Side-chain chemistry at a nanobody interface with MoaD

The chosen site on MoaD, a molybdopterin synthase subunit from an unclassified Nocardiopsis, posed a mixed chemical problem. A nanobody had to cover exposed hydrophobic side chains, accommodate the charges around them, and meet a glycine-ended tail that offered little beyond small groups and backbone. The effects reported here were computed from predicted structures, not measured, and real binding may differ.

Target sequence: MRVTVHLTSVLRVDAEGATHVPLEVEDGTELRGVLDALAARHPGLDRRIRDEQGALRRYVNVFVDQDECRSVGGLEAPVHDGSDVRLLPSVAGG

Starting nanobody: QVQLQESGGGLVQAGGSLRLSCAASGSISSDDEMGWYRQAPGKQREFVAISYDGLSFYAGSVKGRFTISRDNAKNTVYLQMNSLEPEDTAVYYCNVVQGREGYWGQGTQVTVSA

A model of the two together, with the target as the first chain:
């Protein structure tokens, strides 16, 4: 199935300026699997999104289509063919 | 560099409405991400809403009740909060992200009584 990851301005530097990253993943893949595929392509980006234990960083918000992932299972959130995954990190200031 | 000032917080009964404003000073473009976060007592700061490039996204807990809007001519972002619940009680922070730099306001208190 095809999934498109969309990057905000703060993340594009770690993805060679890409605004989106099209990925091909197996049917039934969950959000964790999408992020693993993204990390294989852009390892530096993954360090902005997940900690060393593979958990989402607290100020990083990931949307699967219009749903914030923590409301639909976190890293186990279901992903569909043609889904848009949006990475919306907040830069900590306080 | 960007300085942010929130306003519009206060005390409101459950079921009520408030509109928060955040005025930004300095250079802001339509590509900059502007949004709202909140922090309840004893909890960590959490995402509420974000607006950038004509798109709007919401935390699941506020979707359908809150609306983010943006007036680029005034460098201002708004959060219309309807159907408020006691669980919405928090300090609400405005946030702007430009490139790798993030800016935060000082926060405005919202208190929703039962």
């Amino acid at each position: 199935m095809r999934v498109t990851v969309h990057l905000t301005s703060v993340l594009r530097v770690d993805a060679e300026g890409a605004t989106h990253v099209p990925l091909e993943v197996e049917d039934g893949t969950e959000l964790r699997g999408v992020l693993d595929a993204l990390a294989a392509r852009h390892p530096g980006l993954d360090r902005r999104i997940r900690d060393e234990q593979g958990a989402l960083r607290r100020y990083v918000n990931v949307f699967v289509d219009q749903d914030e992932c923590r409301s639909v299972g976190g890293l186990e959130a279901p992903v569909h063919d043609g889904s848009d995954v949006r990475l919306l990190p907040s830069v900590a200031g306080g | 560099q960007v300085q942010l000032q929130e306003s519009g917080g206060g005390l409101v009964q459950a079921g009520g409405s408030l509109r928060l404003s955040c005025a930004a000073s300095g250079s802001i473009s339509s590509d900059d991400e502007m949004g709202w976060y909140r922090q309840a007592p004893g909890k960590q700061r959490e995402f509420v809403a974000i607006s950038y490039d004509g798109l709007s996204f919401y935390a699941g807990s506020v979707k359908g009740r809150f609306t983010i809007s943006r007036d680029n001519a005034k460098n201002t972002v708004y959060l219309q909060m309807n159907s408020l619940e006691p669980e919405d009680t928090a300090v609400y922070y405005c946030n702007v992200v430009q490139g790798r730099e993030g800016y935060w306001g000082q926060g405005t208190q919202v208190t929703v009584s039962a």

Residues were numbered sequentially along each chain, without an antibody scheme. Initially, binder F47, I50 and F57 covered the target's strand residues N61, F63, R86 and L88, while binder K63 formed a salt bridge with target D67. Each mutant was built on, and compared with, the best design so far, called the working design.

The binder mutant F57->P + N95->R was predicted to bind worse. F57 in CDR2 had lain against target F63, R86 and L88, and N95 in CDR3 had grazed target V91. The mutant could not be placed reliably, so neither the lost ring nor the added charge could be singled out.

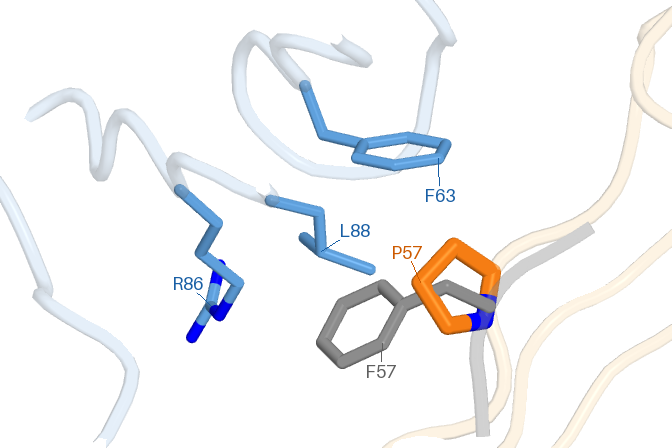
F57->P beside target F63, R86 and L88, with the old side chain gray, the new one orange and target residues blue. These views use one predicted model apiece and draw its polar contacts as dashes; a bond that most other predictions lack is treated as absent in the text.

G99->A + R100->L, in CDR3, left the prediction about level. Leucine packed against target S9, V10 and V13, where arginine had only brushed the valines, while A99 made no lasting contact. Binder W104 also met target A92. The extra hydrophobic contact brought no net gain, and both changes were dropped.

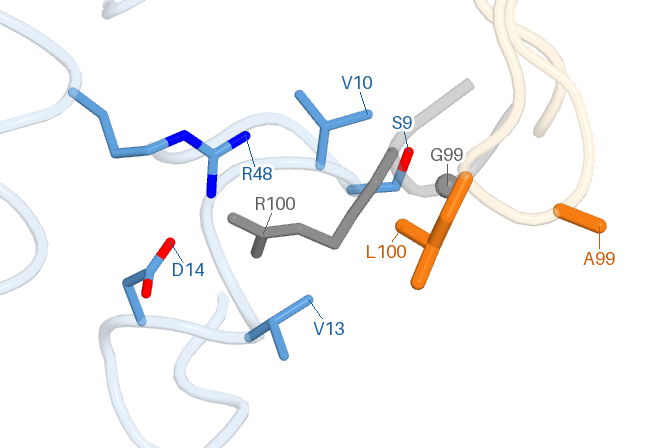
G99->A + R100->L near target S9, V10 and V13.

With R100->P, predicted binding was essentially unchanged. Proline skimmed target V10 and V13 just as arginine had, suggesting that this position needed neither length nor positive charge.

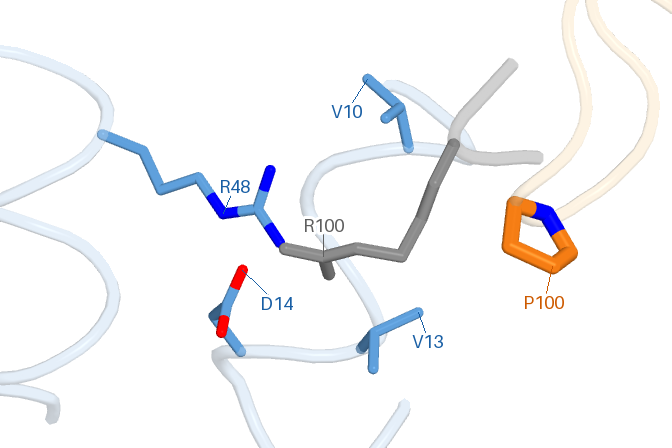
R100->P near target V10 and V13.

E33->Q, in CDR1, was predicted to stabilize the complex. Glutamate had rested on target T8 and hydrogen-bonded to S9. Glutamine instead packed on target L88 and bonded to the backbone of P89. Unlike a carboxylate, its amide can donate a hydrogen bond and is cheaper to bury beside a leucine, which may explain the gain. Elsewhere, binder Y37 and the R45 backbone gained bonds to target N61 and R58, respectively. Q33 entered the working design.

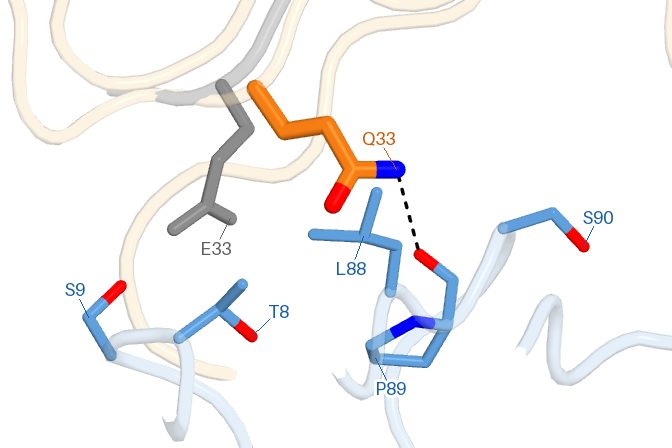
E33->Q among target T8, S9, L88 and P89.

F57->L came out roughly even in the prediction. Leucine kept the contact with target F63 but no longer reached R86 or L88, and binder R45 and R100 lost their bonds to the target. A smaller hydrophobic group apparently sufficed here, but without an advantage it did not replace F57.

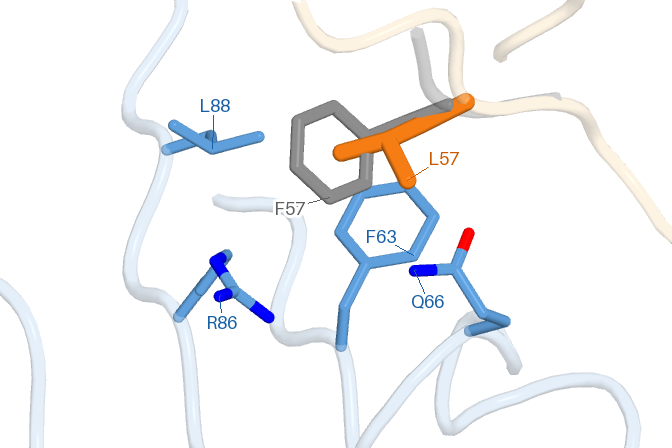
F57->L beside target F63, R86 and L88.

G99->R was predicted to bind about as well as the working design. Glycine had lightly touched target S9 and V10, whereas arginine found no steady partner, so its charge apparently went unused. Binder R45 exchanged a bond to target R58 for packing on Y59. Glycine was retained.

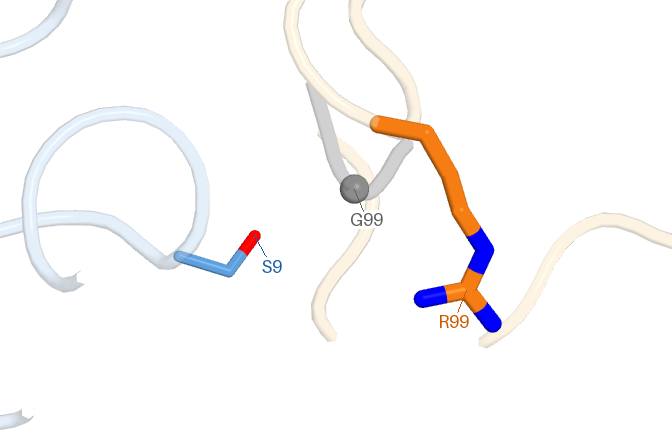
G99->R near target S9.

Y52->R + G102->Y was predicted to destabilize the complex severely. Y52 in CDR2 had packed on target T8 and L88, and G102 in CDR3 had sat at the edge of V91 and A92. No dependable binding arrangement emerged. A charge in place of a ring against leucine was a plausible cost, but this mutant alone could not separate the changes.

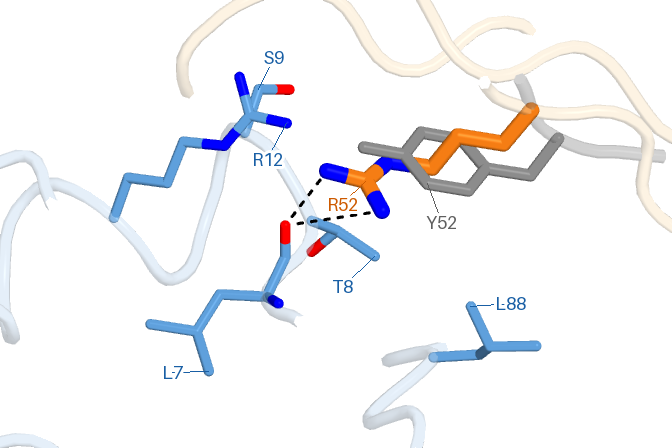
Y52->R near target T8, R12 and L88.

V97->I, in CDR3, made little difference to predicted stability. The longer side chain added target V91 to the contacts with V10 and S90. However, binder Y52 left target L88 and binder R100 lost a salt bridge to target D14, perhaps offsetting the added packing. Valine stayed.

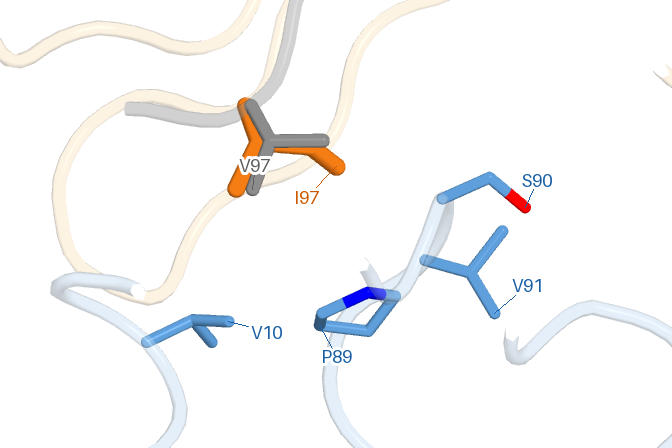
V97->I among target V10, S90 and V91.

G102->D came out behind in the prediction. Aspartate pressed against target V91, which glycine had only grazed. Binder Y37 lost its packing on target S90, and binder R100 lost its bonds to target V10 and D14. A carboxylate beside valine may have given up water without finding a polar partner in return.

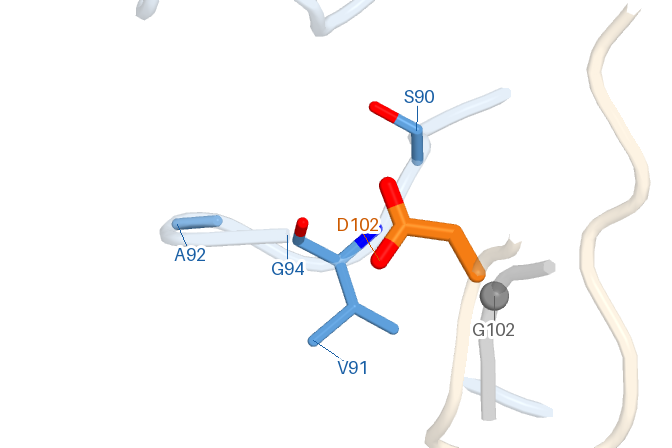
G102->D beside target S90, V91 and A92.

G102->Y alone was predicted to be roughly neutral and was not kept. The ring spread over target V10, S90 and V91, and the backbone of binder G99 bonded to target S9. Binder R100 lost the same bonds as with aspartate, making the charge the likelier cause of that setback. The result also implicated Y52->R, alone or in combination, in the earlier severe loss.

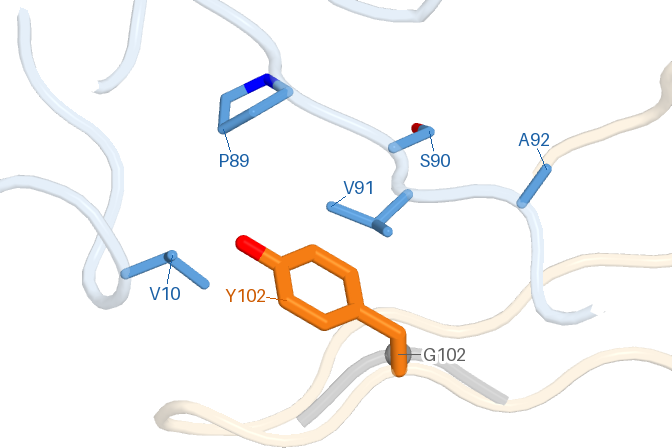
G102->Y beside target V10, S90 and V91.

Y58->L + G102->A was predicted to bind better. In CDR2, leucine remained as marginal to target F63 and E68 as tyrosine had been, although the backbone of nearby binder G60 gained a bond to E68. Alanine added a small, uncharged contact with target V91. Either region could have supplied the benefit, and both changes were carried forward.

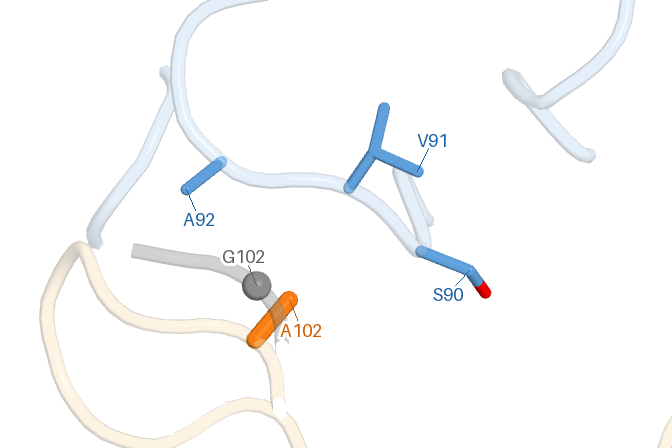
G102->A beside target S90, V91 and A92.

N95->R + A102->W came out far behind in the prediction. Arginine bonded to target S90, previously only brushed, and to the G94 backbone. Tryptophan extended beyond target V91 onto G93 and G94, bonding to the G93 backbone. Yet binder Y37 lost its hold on target S90, and binder Q44 its packing on target R58. The bulky pair may have displaced framework contacts worth more than the new ones.

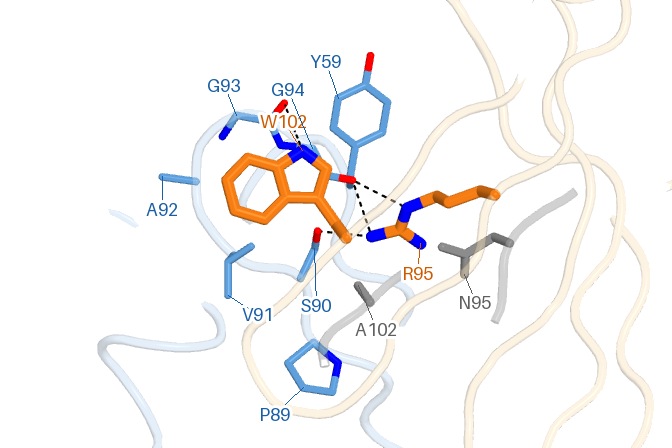
N95->R + A102->W along target S90, V91, G93 and G94.

Q33->R + G99->Y was predicted to bind much worse. Binder Q33 had bonded to the backbone of target P89, and the binder G99 backbone to target S9, but the mutant's position on the target was too uncertain to assign contacts. Since position 99 had tolerated arginine, suspicion fell on the longer, charged residue at 33, though tyrosine was not excluded.

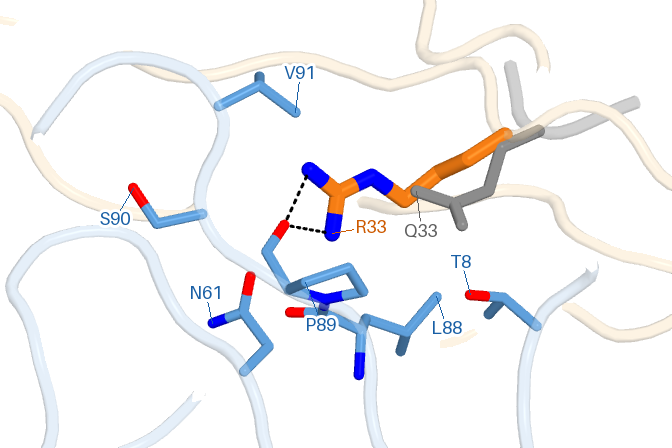
Q33->R near target T8, L88 and P89.

S30->D, in CDR1, came out ahead in the prediction and joined the working design. Neither serine nor aspartate held a steady contact with the target. Binder R100 gained a backbone-to-backbone bond with target G93, but the contacts did not explain how the change helped; an indirect effect on the loops was possible.

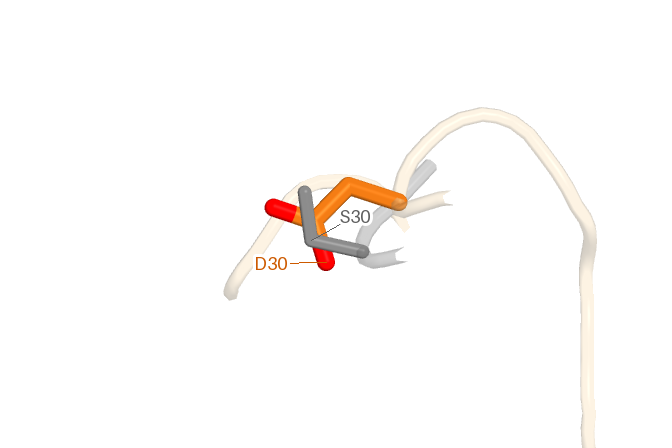
S30->D, with no target residue close enough to be drawn.

N95->H was predicted to destabilize the complex greatly. By this stage, asparagine bonded to both the side chain and backbone of target S90, whereas histidine only packed against it. Binder Y37, G60 and R100 also lost contacts with target Y59, E68 and G93, respectively. The compact amide apparently met a geometry that the ring could not, consistent with both poor results involving arginine here.

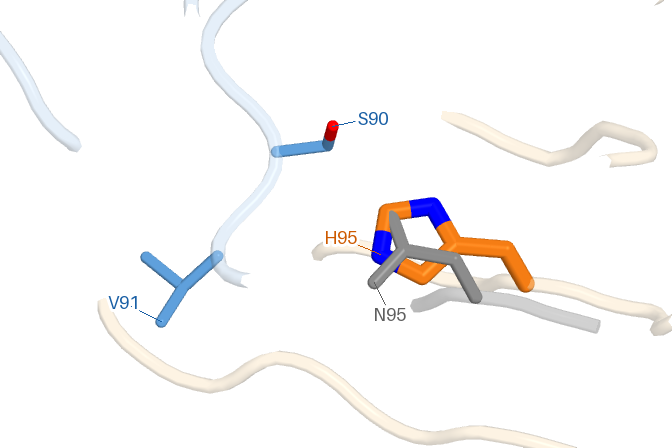
N95->H beside target S90 and V91.

For Y52->L + A102->I, predicted binding was far worse. Tyrosine had packed on target T8 and L88 and bonded to R12; leucine, lacking the hydroxyl, scarcely reached T8 and L88. Isoleucine gave up alanine's contacts with target V91 and A92 and merely grazed V10. The binder shifted, its Q33 leaving target L88 and P89 and its D31 losing a salt bridge to target R12. New contacts elsewhere did not compensate, and the changes' separate effects remained unknown.

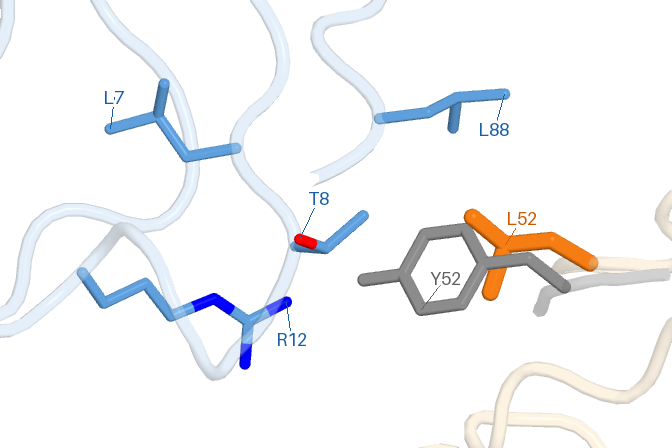
Y52->L near target T8, R12 and L88.

The best design overall carried S30->D + E33->Q + Y58->L + G102->A. It was predicted to bind far better than the starting nanobody, although confidence in its interface was only moderate.

Final nanobody: QVQLQESGGGLVQAGGSLRLSCAASGSISDDDQMGWYRQAPGKQREFVAISYDGLSFLAGSVKGRFTISRDNAKNTVYLQMNSLEPEDTAVYYCNVVQGREAYWGQGTQVTVSA

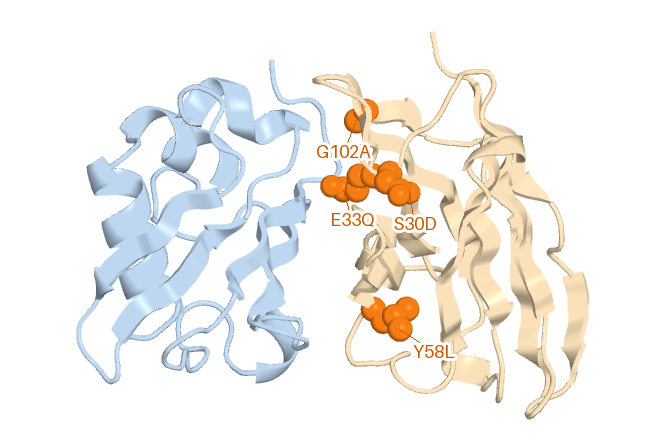
The whole final complex, with the target pale blue, the binder pale orange and side chains that differ from the start as orange spheres.

Overall, the predictions favored hydrophobic cover over target F63 and L88, supplied by binder F47, I50, Y52 and F57, with leucine tolerated at 57. Along target P89 and S90 they favored neutral hydrogen-bonding groups, namely the amides of binder Q33 and N95 and the hydroxyl of Y37. Target V91 and A92 were well served by alanine at binder position 102, introduced together with L58. Around this core, binder D31 and K63 paired with target R12 and D67, though neither was varied, and D30 helped without a direct contact.

The predictions argued against a larger residue at binder position 95, a negative charge at 102 and, less certainly because those changes came in pairs, arginine at 33 or replacement of Y52. Added bulk or hydrophobic contact at binder positions 97, 99 and 100 earned nothing. What they favored was a covered hydrophobic patch beside closely fitted, uncharged hydrogen bonds to the base of the target's tail.